# Reshaping a minibinder against a Sutterella methyltransferase

The target was a methyltransferase from Sutterella, or possibly one domain of it: MRLVGGIWRRTPLAVADLGGLRPTPERVRETVFDWLSHLFGTFEGRAALDLFAGSGALGLEAVSRGMAELDAVERDKLQARNILQTVSKLSAGDVVRVHGEDAFGFLSRTTESYDVIFIDPPFALNLQDEAIRKALPRLKAEGILYVERTGARTTEALLNELGLVRLRSTSAGQVDCELLARKASLMAGLAREEKPPKRNMRRERNKEQRE

The starting design was a minibinder of 94 residues: MSRRGRRRERALRKFIRLVREQAGRFPEGTGNQMIFAVDHLEEAIEDYEDDGDEEELRDRAEKILAFFEKFEKQLPKRYRRQARRIVEALERAL

A model of the two together, with the target as the first chain:
């Protein structure tokens, strides 16, 4: 696994071989960061939280592309040490803070707020909905949540409950990724609704009107 | 396409050109977001050219208006008059 863009592109990342766990594909990371770049207009001065950091791929990519601050949270001590070694190798200690602790514990104690929060928990734990709820108080008003799932997207019911809108989504292999923002955010005006094929578009509108 | 639809399309394209000309007068990140917003509007116009769906074009343009309205409120005071002119130009195009 390696960083795909920015000043640290092609830097290899240490990945624990735990079997069954797969990192976010490079193609997905390229797409997501292209979207974030356009949505934010610039990464300069922005803060990121990598709530389930793993190898650090998402958070370190954000800094590689110019975000000013990163908090990377990883409860596994060996994996957190691997992130620290990468940060040292890149001379990024002024920008990156690594926290060897539980994600929900970190959220309960931090007073920081973030422009982007990456929510990519181990899929077997099914923690995405709870993580969204607990991370939302730490998201800036114009901030963006990245949420990764397997085989699913955040339900419309939960989005409506939390006052969120989906800005973008993509799928690659087993990975489903989405960017979410507050409905009150200026980002909401940049949401791109998925379009069914033109033949199906009339049927989908008719169903929605009846409901 | 209807005559009204053609007038709206032309007005929206004129608005897009205005924003692209004015974006450089804002901070770079701010100007980039403005460009991205009108790129979205241009996509909506292109979709309208393909399918003639005036309701969808209007709905997507209204979302872009909402973006510029919120954008105006968040800018430093020295940029708000320029941003307000942009909002008014889009309102007139709708």
């Amino acid at each position: 696994m390696r960083l795909v863009g920015g000043i640290w592109r092609r830097t290899p990342l240490a990945v624990a071989d735990l079997g069954g766990l797969r990192p976010t594909p490079e193609r997905v990371r390229e797409t997501v960061f292209d979207w974030l770049s356009h949505l934010f207009g610039t990464f300069e001065g922005r803060a990121a939280l990598d709530l389930f950091a793993g190898s650090g791929a998402l958070g370190l990519e954000a800094v590689s592309r110019g975000m000013a601050e990163l908090d990377a949270v990883e409860r596994d001590k060996l994996q957190a040490r691997n992130i620290l070694q990468t940060v040292s190798k890149l001379s990024a200690g002024d920008v990156v803070r690594v926290h060897g602790e539980d994600a929900f514990g970190f959220l309960s104690r931090t007073t920081e707020s973030y422009d982007v929060i990456f929510i990519d928990p181990p899929f077997a734990l099914n923690l995405q909905d709870e993580a969204i709820r607990k991370a939302l108080p730490r998201l800036k008003a114009e901030g963006i949540l990245y949420v990764e799932r397997t085989g699913a997207r955040t339900t419309e019911a939960l989005l409506n409950e939390l006052g969120l809108v989906r800005l973008r989504s993509t799928s690659a292999g087993q990975v489903d990724c989405e960017l979410l923002a507050r409905k009150a955010s200026l980002m909401a005006g940049l949401a791109r609704e998925e379009k069914p094929p033109k033949r199906n578009m009339r049927r989908e509108r008719n169903k929605e009107q009846r409901e | 396409m209807s005559r009204r639809g053609r007038r709206r399309e032309r007005a929206l394209r004129k608005f897009i050109r205005l924003v692209r000309e004015q974006a450089g007068r804002f901070p770079e990140g701010t100007g980039n977001q403005m460009i991205f917003a009108v790129d979205h509007l241009e996509e909506a116009i292109e979709d309208y050219e393909d399918d003639g769906d005036e309701e969808e074009l209007r709905d997507r343009a209204e979302k872009i208006l909402a973006f510029f309205e919120k954008f105006e409120k968040q800018l430093p005071k020295r940029y708000r008059r320029q941003a307000r002119r942009i909002v008014e130009a889009l309102e007139r195009a709708l």

All structures and binding effects described here were computed, not measured.

The binder sat on the target through two helices. On helix 2, N32 and Q33 hydrogen-bonded to the backbone of target G41 and L39, respectively, and F36 lay against target H38, L39 and L190. Binder H40 reached target R168 and L190, while E43 formed a salt bridge with target R192.

On helix 3, F67 covered target L186 and L190, K70 hydrogen-bonded to the backbone of target A184 and S185, and Q74 bonded to target E142. Binder E56 and R60 both lay near target K195.

Each design was built from, and compared with, the best one so far, called the parent. Every swap was in the binder.

## G29→L and H40→E

G29 only grazed target F40, G41 and T42, while H40 hydrogen-bonded to target R168 and the L190 backbone. Swapping them for leucine and glutamate was predicted to weaken binding greatly.

The design could not be placed reliably on the target. A leucine may have been too bulky where glycine had been, but the two effects could not be separated. The starting design remained the parent.

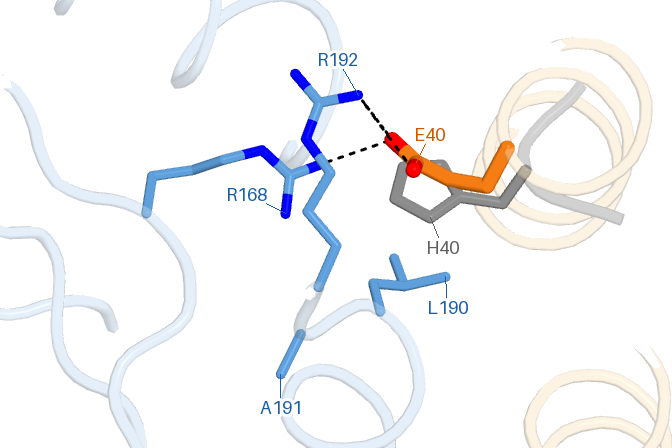
H40→E beside target R168, L190 and R192, with the old side chain in gray, the new one in orange and target residues in blue. In every panel, a dashed line is a polar contact in that particular model; the discussion ignores those that don't recur across predictions.

## K63→Y, F67→W and Q74→M

On helix 3, K63 brushed target G189 and E193, F67 rested on target L186 and L190, and Q74 bonded to target E142. With these three swaps introduced, predicted affinity fell sharply.

No dependable binding arrangement emerged. Tryptophan may have overfilled the space above the leucines, and methionine lacks glutamine's hydrogen-bond donor, but neither was tested alone. All three swaps were dropped.

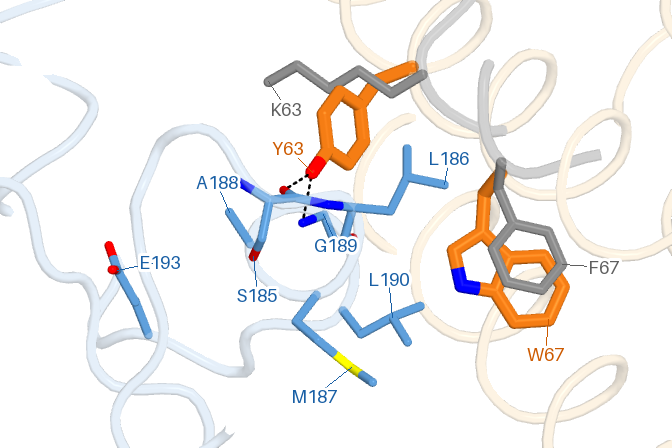
K63→Y and F67→W near target L186, G189, L190 and E193.

## E56→D and F71→L

E56 formed a salt bridge with target K195, whereas F71 had no lasting contact with the target. The design with aspartate and leucine at these positions was expected to bind more tightly than the parent.

The shorter D56 gave up the salt bridge, and L71 settled against target L186. A better nonpolar fit may have outweighed the lost charge pair, since exposed salt bridges often contribute little, although either swap could have been responsible. Both were carried forward.

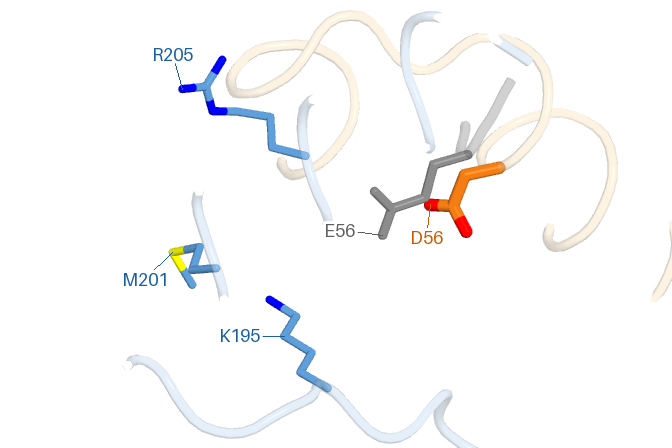
E56→D with target K195, M201 and R205.

## D51→E

D51, on helix 2, did not consistently touch the target. With glutamate in its place, modelled binding held about level.

E51 found no steady partner either, so extending the same charge by one carbon apparently offered nothing. The parent kept D51.

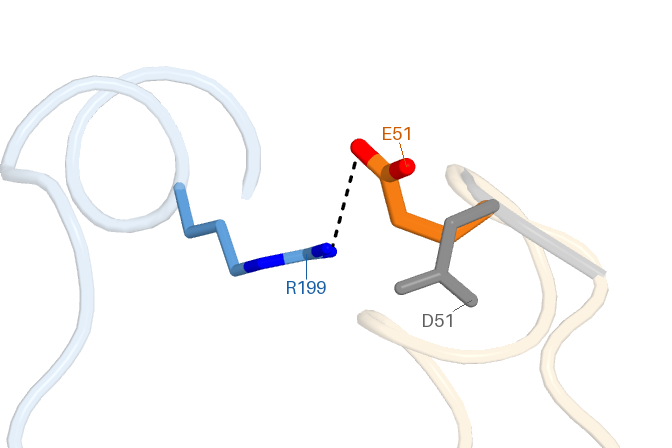
D51→E near target R199, with the old binder laid onto the new pose.

## F36→Y

The ring of F36 lay against target H38, L39 and L190. For the tyrosine design, predicted affinity was higher than the parent's.

Y36 preserved that packing and added a hydrogen bond to target R168. Elsewhere, binder H40 gained a bond to target R192, and binder K70 and Q74 nestled against target A184 and E142, though L71 left target L186.

This swap came alone, so the gain belonged to it. The likely reason was that tyrosine suited a mixed surface, offering a ring to the leucines and a hydroxyl to the neighbouring arginine. This design became the parent.

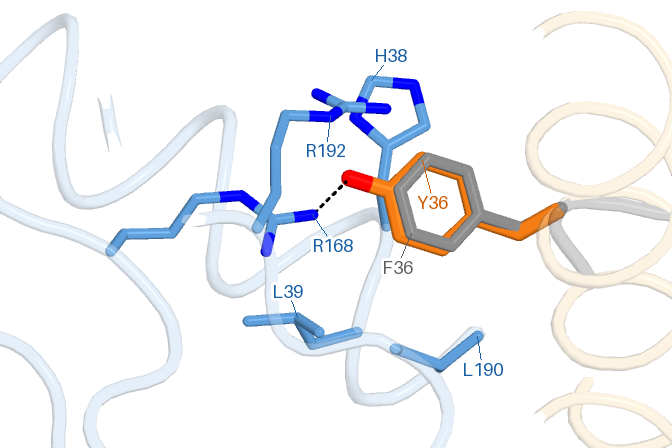
F36→Y among target H38, L39, R168 and L190, with the old binder laid onto the new pose.

## I35→L

Although next to Y36, I35 had no persistent target contact. Following its swap to leucine, the target was predicted to be bound about as well as by the parent.

L35 also stayed clear of the target. The bond from binder H40 to target R192 disappeared without evident cost, suggesting that it mattered little. I35 was retained.

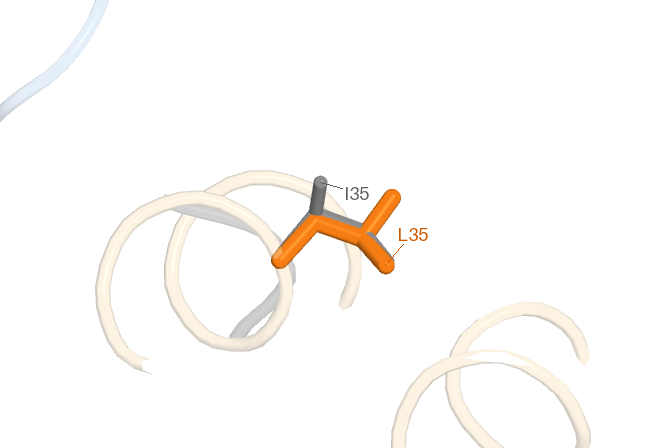
I35→L, with no target residue close enough to be drawn.

## Y36→W and K70→Q

Y36 joined target R168 to the patch of H38, L39 and L190, while K70 by now hydrogen-bonded to the backbone of target K183, A184 and S185. Together, the two swaps were predicted to weaken binding substantially.

W36 still covered the patch and touched R168, but without the hydrogen bond. Of the backbone bonds, Q70 kept only that to A184. Binder H40 also lost its packing against target L190 and its contacts with R192.

Lysine's charged tip can engage several backbone carbonyls at once, so neutral glutamine was plausibly a poor substitute, though the larger ring may have contributed too. Neither swap was kept.

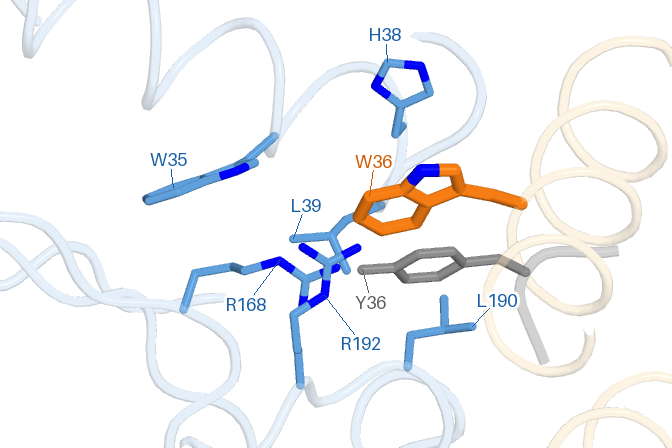
Y36→W among target W35, H38, L39, R168 and L190.

## H40→V and D50→E

H40 hydrogen-bonded to target R168, R192 and the L190 backbone, and D50 paired with target R203. With valine and glutamate introduced, computed affinity held roughly steady.

V40 only skimmed R168. E50 formed a salt bridge with target K198 and a backbone hydrogen bond to target N206, and binder K63 came to rest on target G189. Either histidine's bonds were worth less than they appeared, or the new contacts offset their loss. The parent was unchanged.

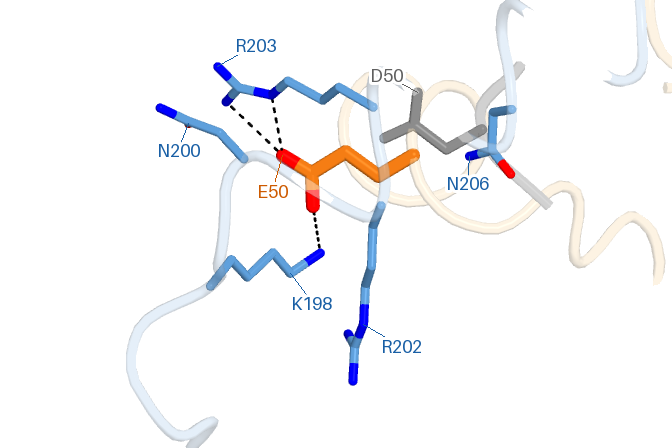
D50→E near target K198, R203 and N206.

## Q33→E, Y36→F and D50→N

Q33 bonded to the backbone of target L39 and leaned on target F40, Y36 bonded to target R168, and D50 paired with target R203. The design with all three swaps was expected to bind far more weakly than the parent.

Its position on the target was too uncertain to read contacts from. Each swap removed something the parent used: an amide donor, a hydroxyl and a negative charge. These losses may have added up, and the design was set aside.

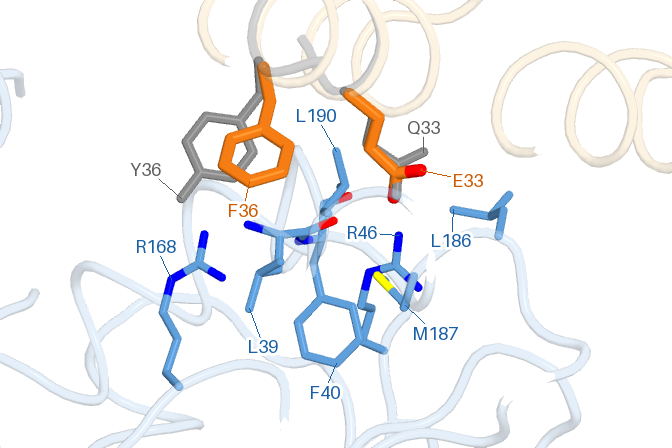
Y36→F and Q33→E near target L39, F40, R168 and L190, with the variant laid onto the parent's pose.

## Y36→W, A37→V and H40→K

Y36 and H40 both engaged target R168 and L190, and A37 lightly touched L190. With tryptophan at 36, valine at 37 and lysine at 40, predicted binding worsened markedly.

No trustworthy complex resulted. The added bulk may have crowded L190, and lysine may have been repelled by the target's arginines. The parent stood.

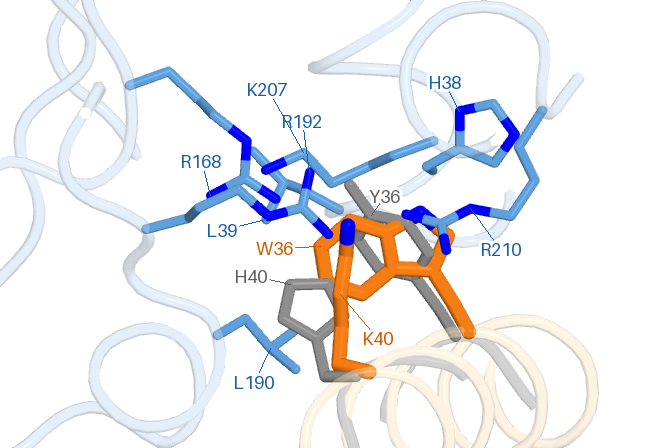
Y36→W and H40→K near target H38, R168, L190 and R192, with the variant laid onto the parent's pose.

## G29→L and H40→E with Y36 present

This pair returned on the updated parent, where G29 still grazed target F40, G41 and T42, and H40 bonded to target R168, L190 and R192. The design's predicted affinity was far lower than the parent's.

Again the binder could not be positioned with confidence. An acid near two arginines might have looked attractive, but any benefit did not rescue the pair, and the cause stayed unresolved. Both swaps were discarded.

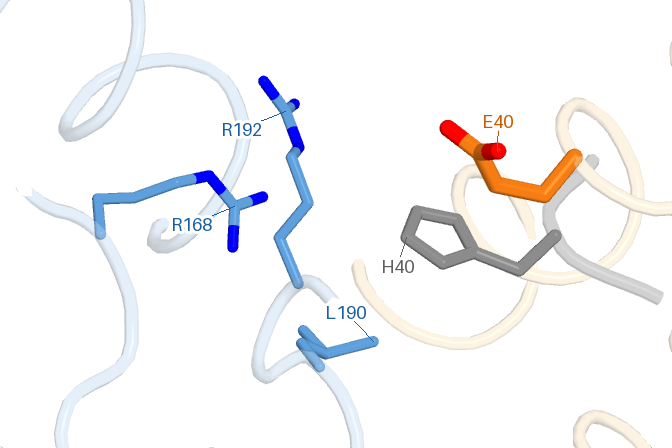
H40→E beside target R168, L190 and R192.

## Y36→L, D39→K and E46→P

Y36 contacted target H38, L39, R168 and L190, while binder D39 and E46 had no regular target partners. Following these swaps, the target was predicted to be bound much less well than by the parent.

No convincing binding geometry appeared. Proline probably disturbed helix 2, since it lacks the backbone NH that helical hydrogen bonding requires. Losing the tyrosine and reversing a charge could also have hurt. None of the swaps went forward.

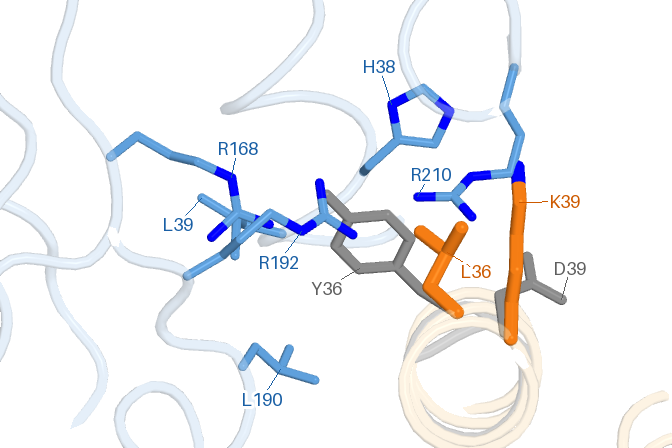
Y36→L and D39→K near target H38, L39, R168 and L190, with the variant laid onto the parent's pose.

## H40→V, D56→G and A66→S

H40 bonded to target R168, L190 and R192, whereas D56 and A66 on helix 3 made no sustained target contact. This combination was predicted to strengthen binding.

V40 merely brushed R168, and neither G56 nor S66 engaged the target. The gains lay elsewhere: binder R60 hydrogen-bonded to the backbone of target G189 and A191, and K63 leaned on G189, although K70 lost its packing against target S185.

Helix 3 may have settled differently against this stretch. H40→V had brought no gain alongside D50→E, so it could not be credited alone. All three swaps entered the new parent.

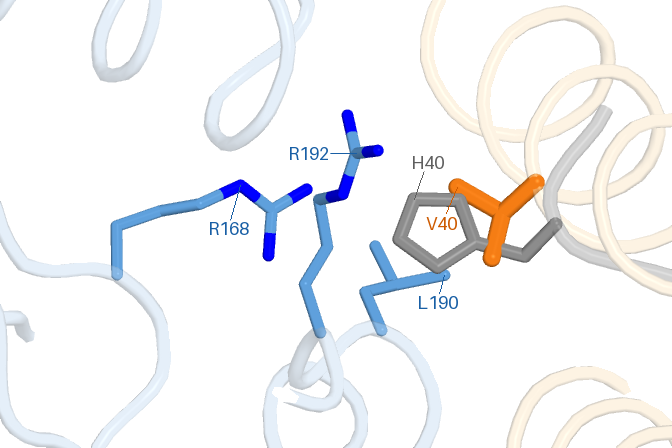
H40→V beside target R168, L190 and R192.

## R60→Q and K63→G

R60 held the backbone of target G189 and A191, and K63 rested against G189. With glutamine and glycine introduced, predicted affinity rose.

Q60 kept the G189 bond and added one to target R192, which also gained a salt bridge from binder D47. G63 scarcely touched G189. Binder Y36 and Q74 lost their packing against target L190 and E142, and K70 lost its bond to target S185.

Removing two positive charges plausibly eased the approach to a surface bearing R192 and K195, though the share of each swap was unknown. Both were kept.

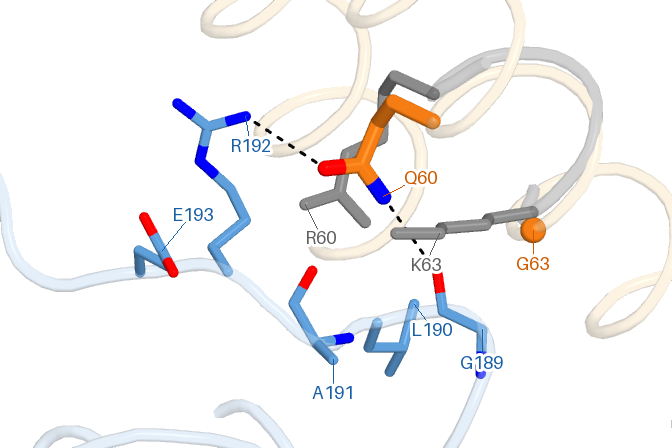
R60→Q and K63→G near target G189, A191 and R192.

## Q60→E and F67→L

Q60 bonded to target G189 and R192, and F67 covered target L186 and L190. With these two swaps, the design was expected to bind much more weakly than the parent.

E60 lost both bonds and only grazed target A191. L67 still touched both leucines, while binder Y36 regained target L190 and D47 paired with target K195. Glutamate cannot donate a hydrogen bond to a backbone carbonyl, and leucine offers less surface than phenylalanine, so either might have explained the drop. The parent was retained.

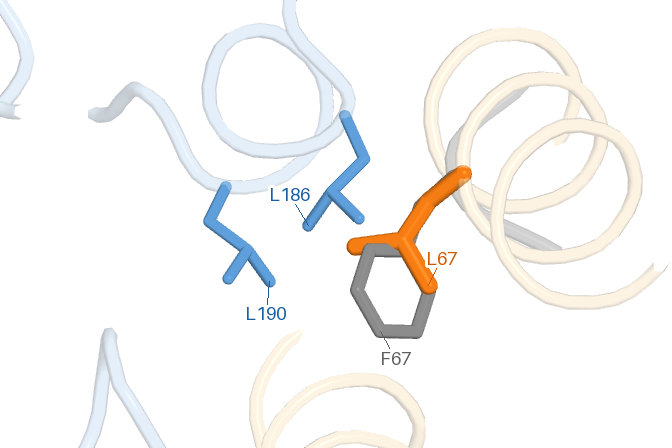
F67→L against target L186 and L190.

## The best design

The best design overall came from the R60→Q and K63→G step and was predicted to bind far better than the starting design. It carried F36→Y, H40→V, E56→G (by way of aspartate), R60→Q, K63→G, A66→S and F71→L.

Its sequence was: MSRRGRRRERALRKFIRLVREQAGRFPEGTGNQMIYAVDVLEEAIEDYEDDGDEEGLRDQAEGILSFFEKLEKQLPKRYRRQARRIVEALERAL

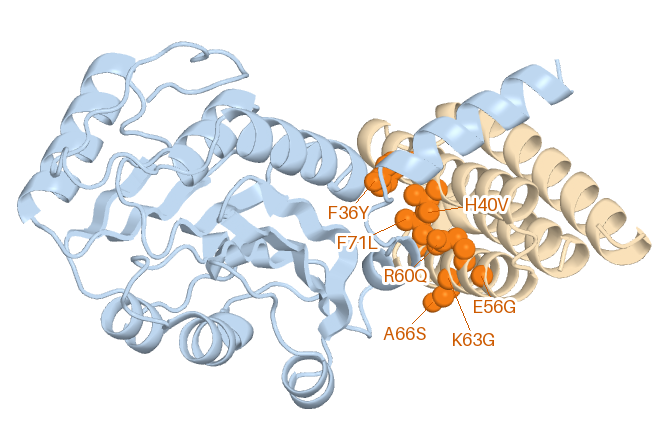
The final complex, with the target in pale blue, the binder in pale orange and side chains that differ from the start as orange spheres.

## What this target wants from a binder

The predictions favored two aromatic anchors. Tyrosine at binder position 36 covered target H38 and L39 while bonding to R168, and was the only gain traced to a single swap. Phenylalanine at 67 covered target L186 and L190.

Around them, the favored designs offered hydrogen bonds to the target's backbone, through amides at binder positions 32, 33 and 60 and lysine at 70, while Q74 met target E142. Acids at 43 and 47 paired with target R192. Position 40 did not need histidine, and valine there lay against R192 in the final complex. Neutral residues at 60 and 63 were jointly preferred to positive ones.

The predictions disfavored designs with tryptophan or leucine at either anchor, glutamate at 33 or 60, glutamine at 70, a charged residue at 40, leucine at 29 or proline within helix 2. Each of these came with other swaps, so they are best treated as risks to avoid whose individual costs remain unknown.